# A minibinder against a DUF3501 family protein

## The starting interface

The starting design is a 64-residue, three-helix minibinder modelled against a DUF3501 family protein from Pseudomonadota.

Target sequence: MITRTDIIDSETFTQRRPEWRQQILALKKTRRIALGPDVTLYFENRATLLWQIQEMLYIEKGGEEQIDDELAAYAPLEPNGKELVATVMIEIADPVLRAQKLAQLGHFEFSLILRFAGHILNGMPEDDMDRTNENGKTSSVHFIRWSFTPQQVLDFQLPNIDVIIECIHSRYKEKTILSPRVHESLKSDFKL

Starting binder: MSLTEAQIEYLKSKYPKEAEEAADVIEDDLEFAEEKVGDLSPESQRRVAGKILDLVEERIEEQR

Computed backbone of the complex, before any changes:
């Protein structure tokens, strides 16, 4: 898991930032999935989270005390070797339409399924707060975790299988098959 | 909850033309967080704000 010893100093990060940013943008393309017209999944790993922490430190310039705050915010999203973790965003540009659609998507955070090799895995939201309010309106930002059994980890590695991400919400029924490039990138999140 | 002053100043410095449009999008996304039953933990507030900042920056860069 990411710790304070993984965080480089501000001056070194500033010097490395242009090259590091280029590498992270390339990595994120292999970990970003469109699920229908409005939803994007951003699968997190150590590299994306370390970049996030370092970038927030760079932007806010809060010094040493900020490091612990960023670690507390992002280190828990690092996959543990038997799970996938994604930041999931509902991206609707028009504010009126966005409010209407979010109000229809109550409990969206429980509706994200992974299917592969005969397995069905239910994504689970963070449990630190309800992401749907009492009126049935969901959030635009979610953090979703899919926990794998040892057999599911092994079967995820199989060549030439379809891995499907699906939203089963009655108001947003969408699915997509991971490209081989994305599937290969996500295999690296597991400890065999 | 809202972006920090430093995050806002970063966006204004880097994207001066887009900053007003970006602020409206950010404010709408954060309004829901403020309506929740109970307060977000400090960790969750920081996590959400940072990911929204990433989204805003990505949207701006895609339009350039």
């Amino acid at each position: 898991m990411i710790t304070r010893t993984d965080i480089i100093d501000s001056e070194t990060f500033t010097q490395r930032r242009p090259e590091w940013r280029q590498q992270i943008l390339a990595l994120k393309k292999t970990r970003r999935i469109a699920l229908g017209p409005d939803v994007t999944l951003y699968f997190e790993n150590r590299a994306t989270l370390l970049w996030q922490i370092q970038e927030m430190l760079y932007i806010e310039k809060g010094g040493e005390e900020q490091i612990d705050d960023e670690l507390a915010a992002y280190a828990p999203l690092e996959p543990n070797g038997k799970e996938l973790v994604a930041t999931v965003m509902i991206e609707i540009a028009d504010p009126v339409l966005r409010a209407q659609k979010l109000a229809q998507l109550g409990h969206f955070e429980f509706s994200l399924i992974l299917r592969f090799a005969g397995h069905i895995l239910n994504g689970m939201p963070e449990d630190d707060m309800d992401r749907t309010n009492e009126n049935g309106k969901t959030s635009s930002v979610h953090f979703i975790r899919w926990s794998f059994t040892p057999q599911q980890v092994l079967d995820f590695q199989l060549p030439n299988i379809d891995v499907i991400i699906e939203c089963i919400h009655s108001r947003y029924k969408e699915k997509t098959i991971l490209s081989p490039r994305v599937h290969e990138s996500l295999k690296s999140d597991f400890k065999l | 909850m809202s972006l920090t002053e430093a995050q806002i100043e970063y966006l204004k410095s880097k994207y001066p033309k887009e900053a007003e449009e970006a602020a409206d999008v950010i404010e709408d996304d954060l309004e829901f967080a403020e309506e929740k039953v109970g307060d977000l933990s400090p960790e969750s507030q920081r996590r959400v704000a940072g990911k929204i900042l990433d989204l805003v920056e990505e949207r701006i860069e895609e339009q350039r």

Binder helix 3 makes most of the contacts, lying against both helices and strands of the target. Helix 1 sits beside target Ile59 and Glu60, while helix 2 reaches target Arg98 and the loop around target Met129. All structures and binding outcomes here come from computed models, not measurements.

## Helix 3 and the surface around target Tyr74

The first variant is K36D/R47W. Binder Lys36 rests on target Met129. Binder Arg47 lies against target Ala73, Tyr74, Leu77 and Phe143, hydrogen bonds to the Ala73 backbone and forms a salt bridge with target Glu126. Given these changes, the model expects diminished binding. It finds no reliable placement for the binder, so the new contacts are unknown. Losing arginine's combination of packing and polar bonds is a plausible cause, but the charge reversal at 36 may also contribute.

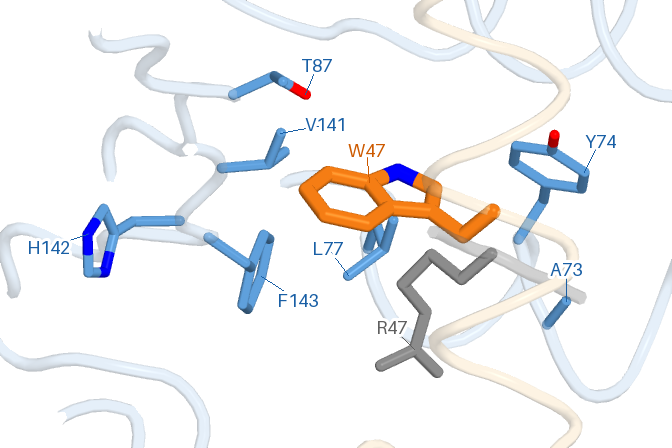
R47W, with the old side chain in gray, the new one in orange and target residues, including Ala73, Tyr74, Leu77 and Phe143, in blue. Dashes in these pictures mark polar contacts in a single prediction; the text follows the consensus of the predictions, so the two can differ.

G50W puts tryptophan in helix 3 where glycine only grazes target Gln52, Met56 and Tyr74. As a variant of the running best, it is predicted to be a far weaker binder. No dependable pose emerges. The helix probably passes too close to the target here to admit a large ring.

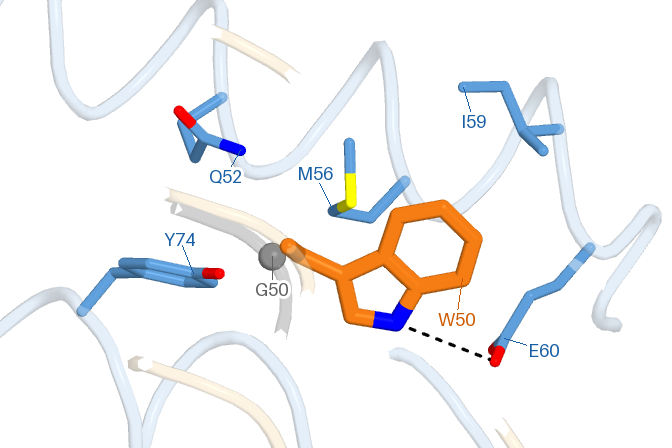
G50W with target Gln52, Met56, Ile59, Glu60 and Tyr74.

Consider G50Y, which replaces the same lightly touching glycine with tyrosine. It is predicted to worsen binding greatly, and the pose is again uncertain. A smaller ring bearing a hydroxyl appears to meet the same shortage of room. The starting design remains the running best.

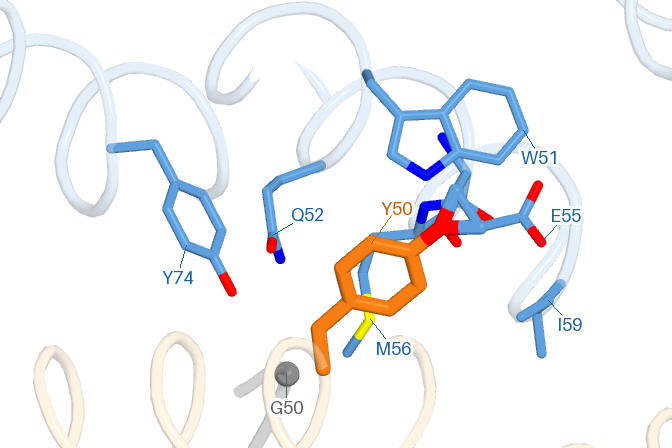
G50Y with target Trp51, Gln52, Met56 and Tyr74.

## Helix 2 beside target Arg98

D29L/F32Q changes binder Asp29, which just brushes target Ser140, and binder Phe32, which lies on target loop residues Arg131, Thr132 and Asn133. With this pair, the binder is expected to bind more tightly, and it becomes the running best. Leu29 has no consistent partner, while Gln32 sits against target Arg98 and Ser140. Binder Val37 gains contact with target Asn133, and binder Arg46 loses its salt bridge to target Glu60. Glutamine may suit this polar surface, and leucine favors a helix more than aspartate does, but neither change is tested alone.

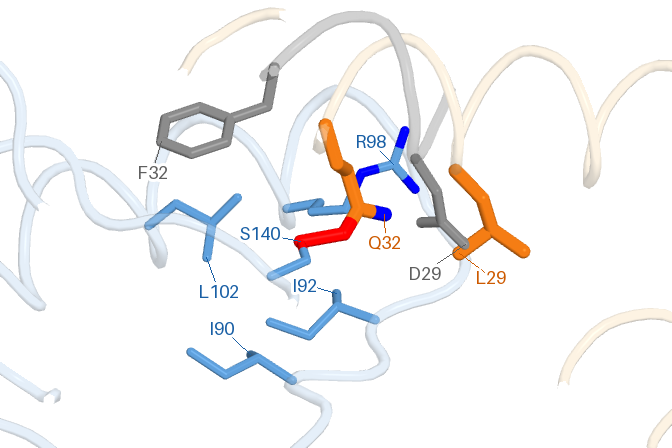
D29L/F32Q, with the old binder laid onto the new pose, near target Arg98, Leu102 and Ser140.

## Along helix 3 and its neighbors

E43M/R46Y alters the beginning of helix 3. Binder Glu43 touches target Ala72, while binder Arg46 forms salt bridges with target Asp69 and Glu70 and leans on Ala73. The prediction marks this as probably a worse binder. Met43 covers target Ala72 and Ala73, and Tyr46 hydrogen bonds to target Glu70, but both salt bridges are gone. A neutral ring is likely a poor substitute for a positive charge at this acidic patch, although Met43 may share responsibility.

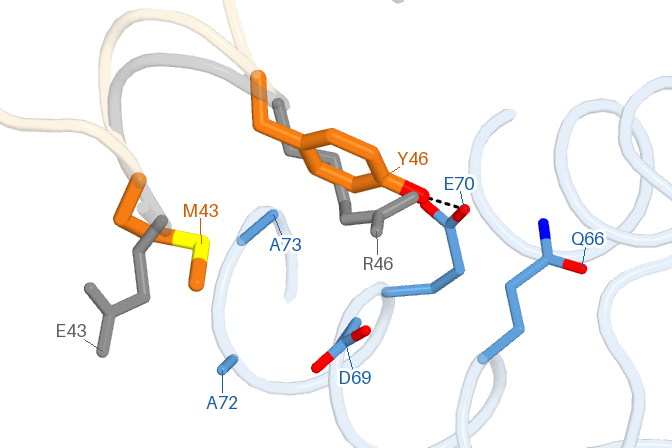
E43M/R46Y with target Asp69, Glu70, Ala72 and Ala73.

K51S shortens a binder lysine that pairs with target Glu44, hydrogen bonds to target Gln52 and runs along target Thr87 and Phe143. Given this change, the model expects reduced binding. Ser51 makes only glancing contact with the surrounding target residues. Lysine seems to do two jobs, packing with its hydrocarbon stem and bonding with its charged tip, and serine is too short to take over either.

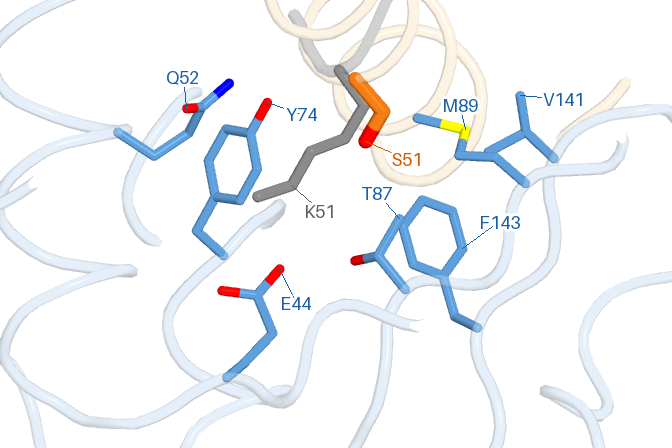
K51S with target Glu44, Gln52, Thr87 and Phe143.

Q7I/R46T replaces binder Gln7, which hydrogen bonds to target Glu60, and binder Arg46, the partner of target Asp69 and Glu70. Relative to the running best, this variant is predicted to be a much weaker binder. Ile7 makes no lasting contact. Thr46 touches target Ala73 and Tyr74 and keeps its backbone hydrogen bond to the latter, but no longer engages the acidic pair. Giving up polar anchors at two sites may explain the size of the loss.

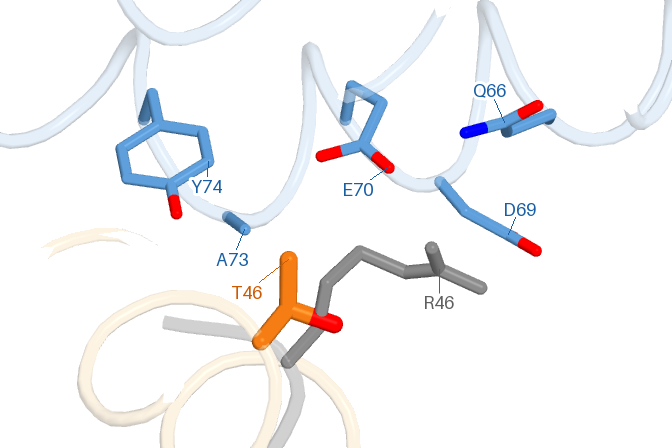
R46T with target Asp69, Glu70, Ala73 and Tyr74.

R59P falls late in helix 3, where Arg59 of the running best forms a salt bridge with target Glu91. Consider proline here, which in the model worsens binding sharply. Pro59 has no regular contact with the target, and binder Lys51 and Asp54 both lose hydrogen bonds to target Gln52. Proline lacks the backbone amide hydrogen that a helix relies on, so it probably disturbs helix 3 as well as removing a charge pair.

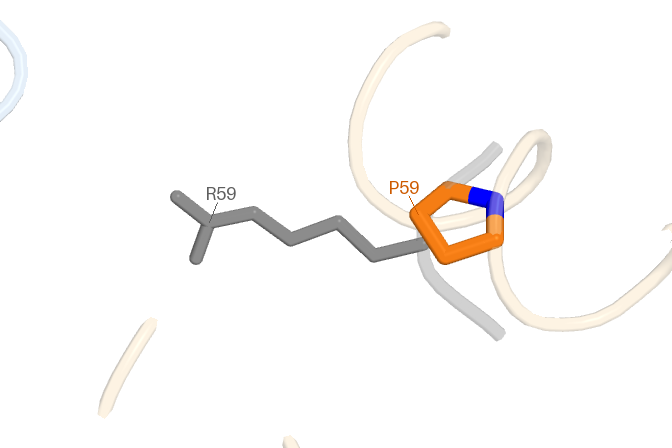
R59P, with the old binder laid onto the new pose and no target residue near enough to be drawn.

L40P/R47V changes binder Leu40, a loop residue on target Met129, and binder Arg47, which bonds to the target's Ala73 backbone and Glu126. With these changes, the binder is expected to bind less tightly. Pro40 still meets Met129, and Val47 still touches target Ala73, Tyr74, Leu77 and Phe143, but arginine's polar bonds disappear. Binder Lys51 also loses its hydrogen bond to target Gln52 and its contact with Phe143. Packing alone may be insufficient at 47, though the proline could also matter.

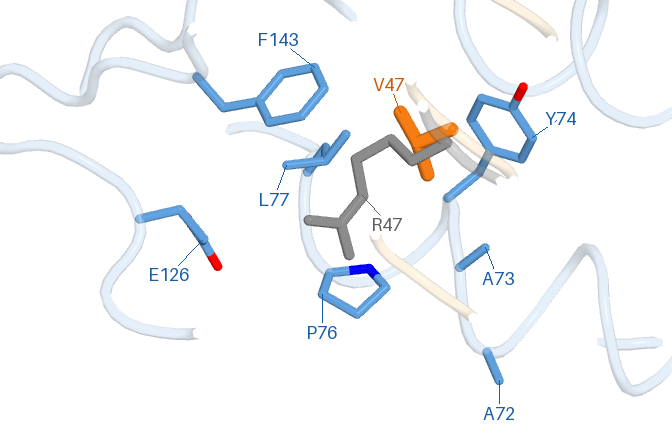
R47V with target Ala73, Tyr74, Leu77, Glu126 and Phe143.

V48I adds one carbon to a binder side chain resting on target Val141 and Phe143. The computed verdict is probably a better binder, and the change is carried forward. Ile48 keeps the same partners, while binder Leu29, Lys51 and Leu55 gain contact with target Arg98, Tyr74 and Tyr42, respectively. Binder Asp54 loses its hydrogen bond to target Gln52. Isoleucine likely fills the space over this hydrophobic strand more completely.

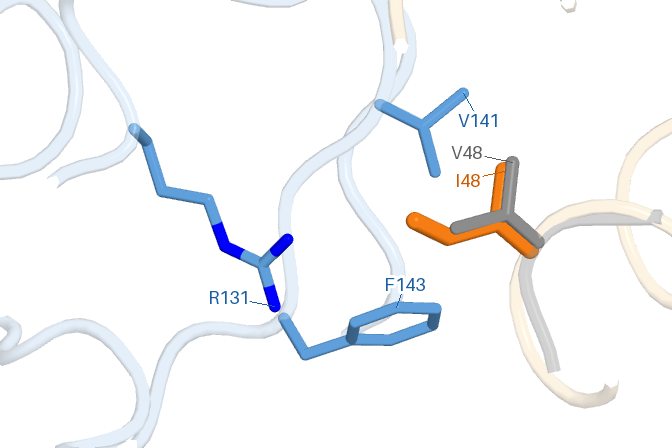
V48I with target Arg131, Val141 and Phe143.

R47G removes the binder side chain that spans target Ala73, Tyr74, Leu77 and Phe143 and pairs with Glu126. Given glycine here, the model expects diminished binding. Gly47 offers only a backbone hydrogen bond to target Tyr74, and new polar contacts elsewhere do not compensate. This variant isolates position 47 and suggests that arginine's broad reach is useful, although glycine may also loosen the helix.

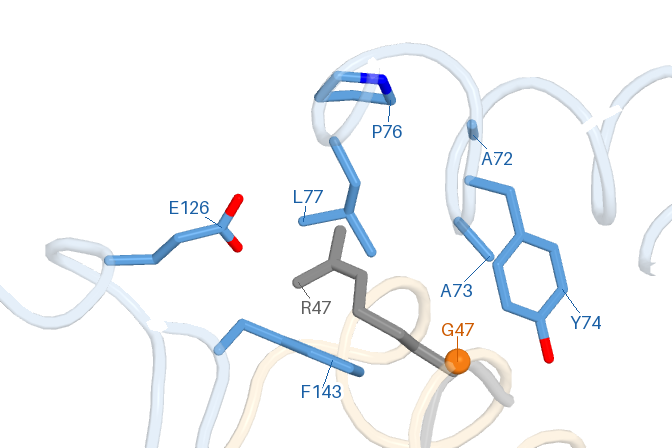
R47G with target Ala73, Tyr74, Leu77, Glu126 and Phe143.

## The flanks at helices 1 and 2

V37N makes a helix 2 position polar, where binder Val37 now touches target Glu134. As a variant of the running best, it is predicted to be a stronger binder, and it takes over that role. Asn37 only skims target Met129, Asp130 and Ser139. Binder Lys36 no longer sits close to the like charge of target Arg131, which may help, but binder Arg47 loses its salt bridge with target Glu126. The contacts do not clearly explain the gain.

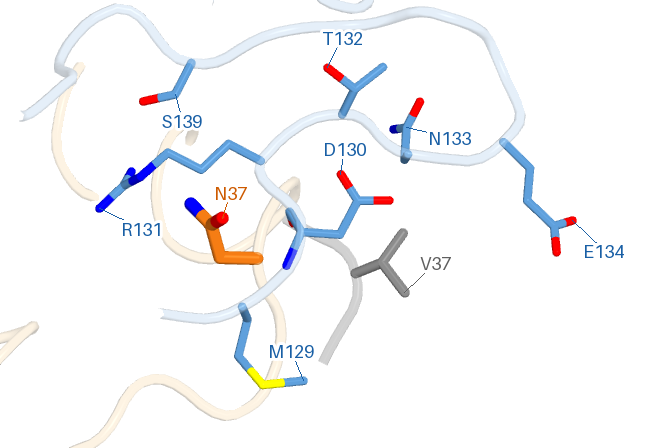
V37N with target Met129, Asp130, Arg131, Glu134 and Ser139.

Consider D28Y, which replaces a binder aspartate paired with target Arg98. It is predicted to worsen binding greatly. Tyr28 hydrogen bonds to the backbone of target Ile90 and Ile92 and lies against Ile92 and Arg98. Binder Glu31 picks up a salt bridge to that arginine, while binder Leu29 loses contact with it. The added contacts make so large a loss hard to explain, but a compact acid at 28 may simply fit Arg98 better.

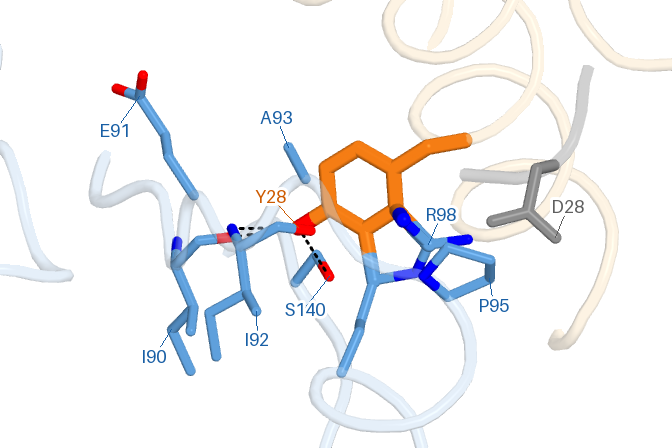
D28Y with target Ile90, Ile92 and Arg98.

Q7S shortens the helix 1 glutamine that rests on target Glu60 and hydrogen bonds to it. With serine, the binder is expected to bind less tightly. Ser7 loses Glu60 and scarcely reaches target Ile59. Since isoleucine also loses this contact, the position appears to need both length and a hydrogen bond donor.

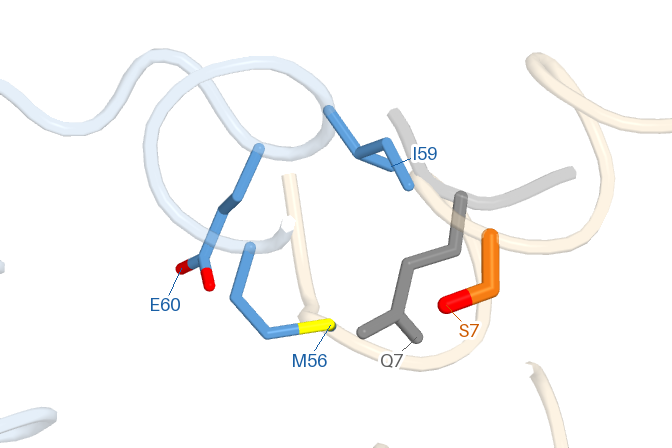
Q7S with target Met56, Ile59 and Glu60.

## The target's strands and adjoining loop

R47Y/I52Y introduces two rings into helix 3. Binder Arg47 holds the target's Ala73 backbone and lies across Tyr74, Leu77 and Phe143, while binder Ile52 touches target Val141. The prediction is that this is probably a far worse binder. Tyr47 hydrogen bonds to target Glu44 and Thr87, and Tyr52 meets target Met89 and Val141. However, binder Lys51 loses its hold on target Gln52, and binder Arg46 loses its backbone bond to target Tyr74. The rings may unseat their neighbors, though their separate effects are unknown.

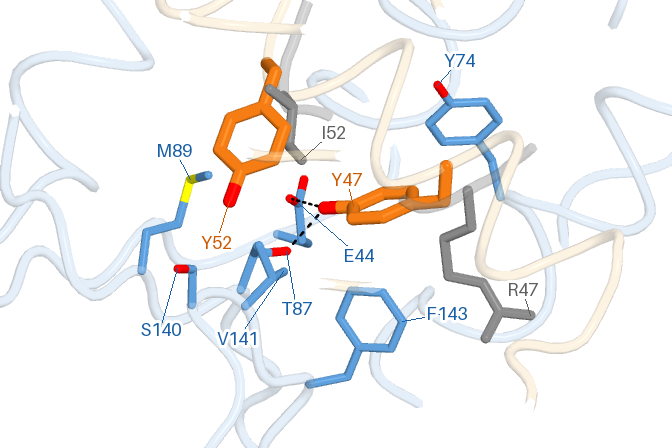
R47Y/I52Y with target Glu44, Tyr74, Thr87, Met89, Val141 and Phe143.

K36V/L55A trims two side chains. Binder Lys36 now pairs with target Glu109 and touches target Thr132, Thr138 and Ser139, while binder Leu55 lies on target Tyr42 and Met89. Given both changes, the model expects improved binding, and the variant becomes the running best. Val36 nestles among target Arg131, Thr132, Lys137, Thr138 and Ser139, whereas Ala55 keeps only faint contacts. Binder Gln32 gains hydrogen bonds to the backbone of target Thr138 and Ser140. A small, neutral residue may let helix 2 settle against the loop's basic residues, but the benefit cannot be assigned to either change alone.

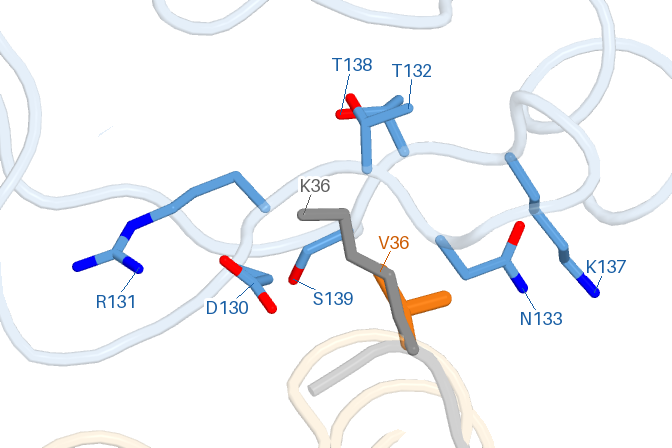
K36V with target Arg131, Thr132, Lys137, Thr138 and Ser139.

E43A/S44E changes binder Glu43, which touches target Ala72, and binder Ser44, which hydrogen bonds to target Asp128. This variant is predicted to be about as effective a binder as the running best, and it is not carried forward. Ala43 retains the Ala72 contact. The binder's new Glu44 loses the hydrogen bond and approaches the like charges of target Glu126 and Asp127. Binder Asn37 shifts from target Met129 to a hydrogen bond with target Arg131, which may offset that cost.

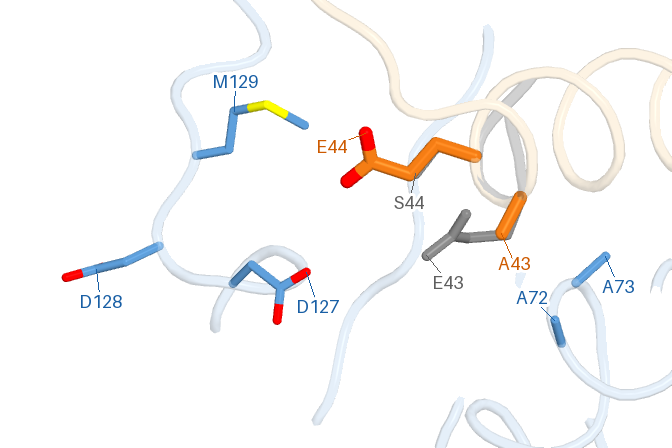
E43A/S44E with target Ala72, Ala73, Asp127, Asp128 and Met129.

## The whole interface

The best design overall carries D29L/F32Q/K36V/V37N/V48I/L55A. It is predicted to bind far better than the starting design, and its interface is modelled with confidence.

Final binder: MSLTEAQIEYLKSKYPKEAEEAADVIEDLLEQAEEVNGDLSPESQRRIAGKILDAVEERIEEQR

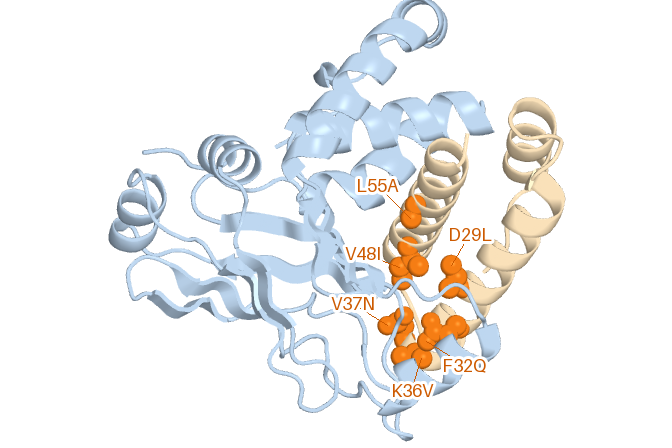
The final complex, with the target in pale blue, the binder in pale orange and the side chains that differ from the start as orange spheres.

The predictions favor a binder anchored by long, basic side chains on helix 3. Arg46 meets target Asp69 and Glu70, Arg47 spans the surface from target Ala73 to Phe143, and Lys51 reaches target Glu44 and Gln52. Single changes support Arg47 and Lys51, while the evidence for Arg46 comes from paired changes. Between them, the model prefers isoleucine to valine at 48, against target Phe143, and glycine to aromatic residues at 50.

On the flanks, the predictions favor binder Gln7 facing target Glu60, Asp28 facing target Arg98, and asparagine at 37. Glutamine at 32 and valine at 36 appear to suit the target's loop, although they are supported only together with Leu29 and Ala55, respectively. Binder positions 43 and 44 tolerate the one joint replacement tried.

The predictions argue against large rings at binder position 50, tyrosine at 28, proline at 59 and shortening the side chains at 7, 47 or 51. Every variant that replaces Arg46 or Arg47 is also expected to bind more weakly, even when the replacement makes new hydrogen bonds.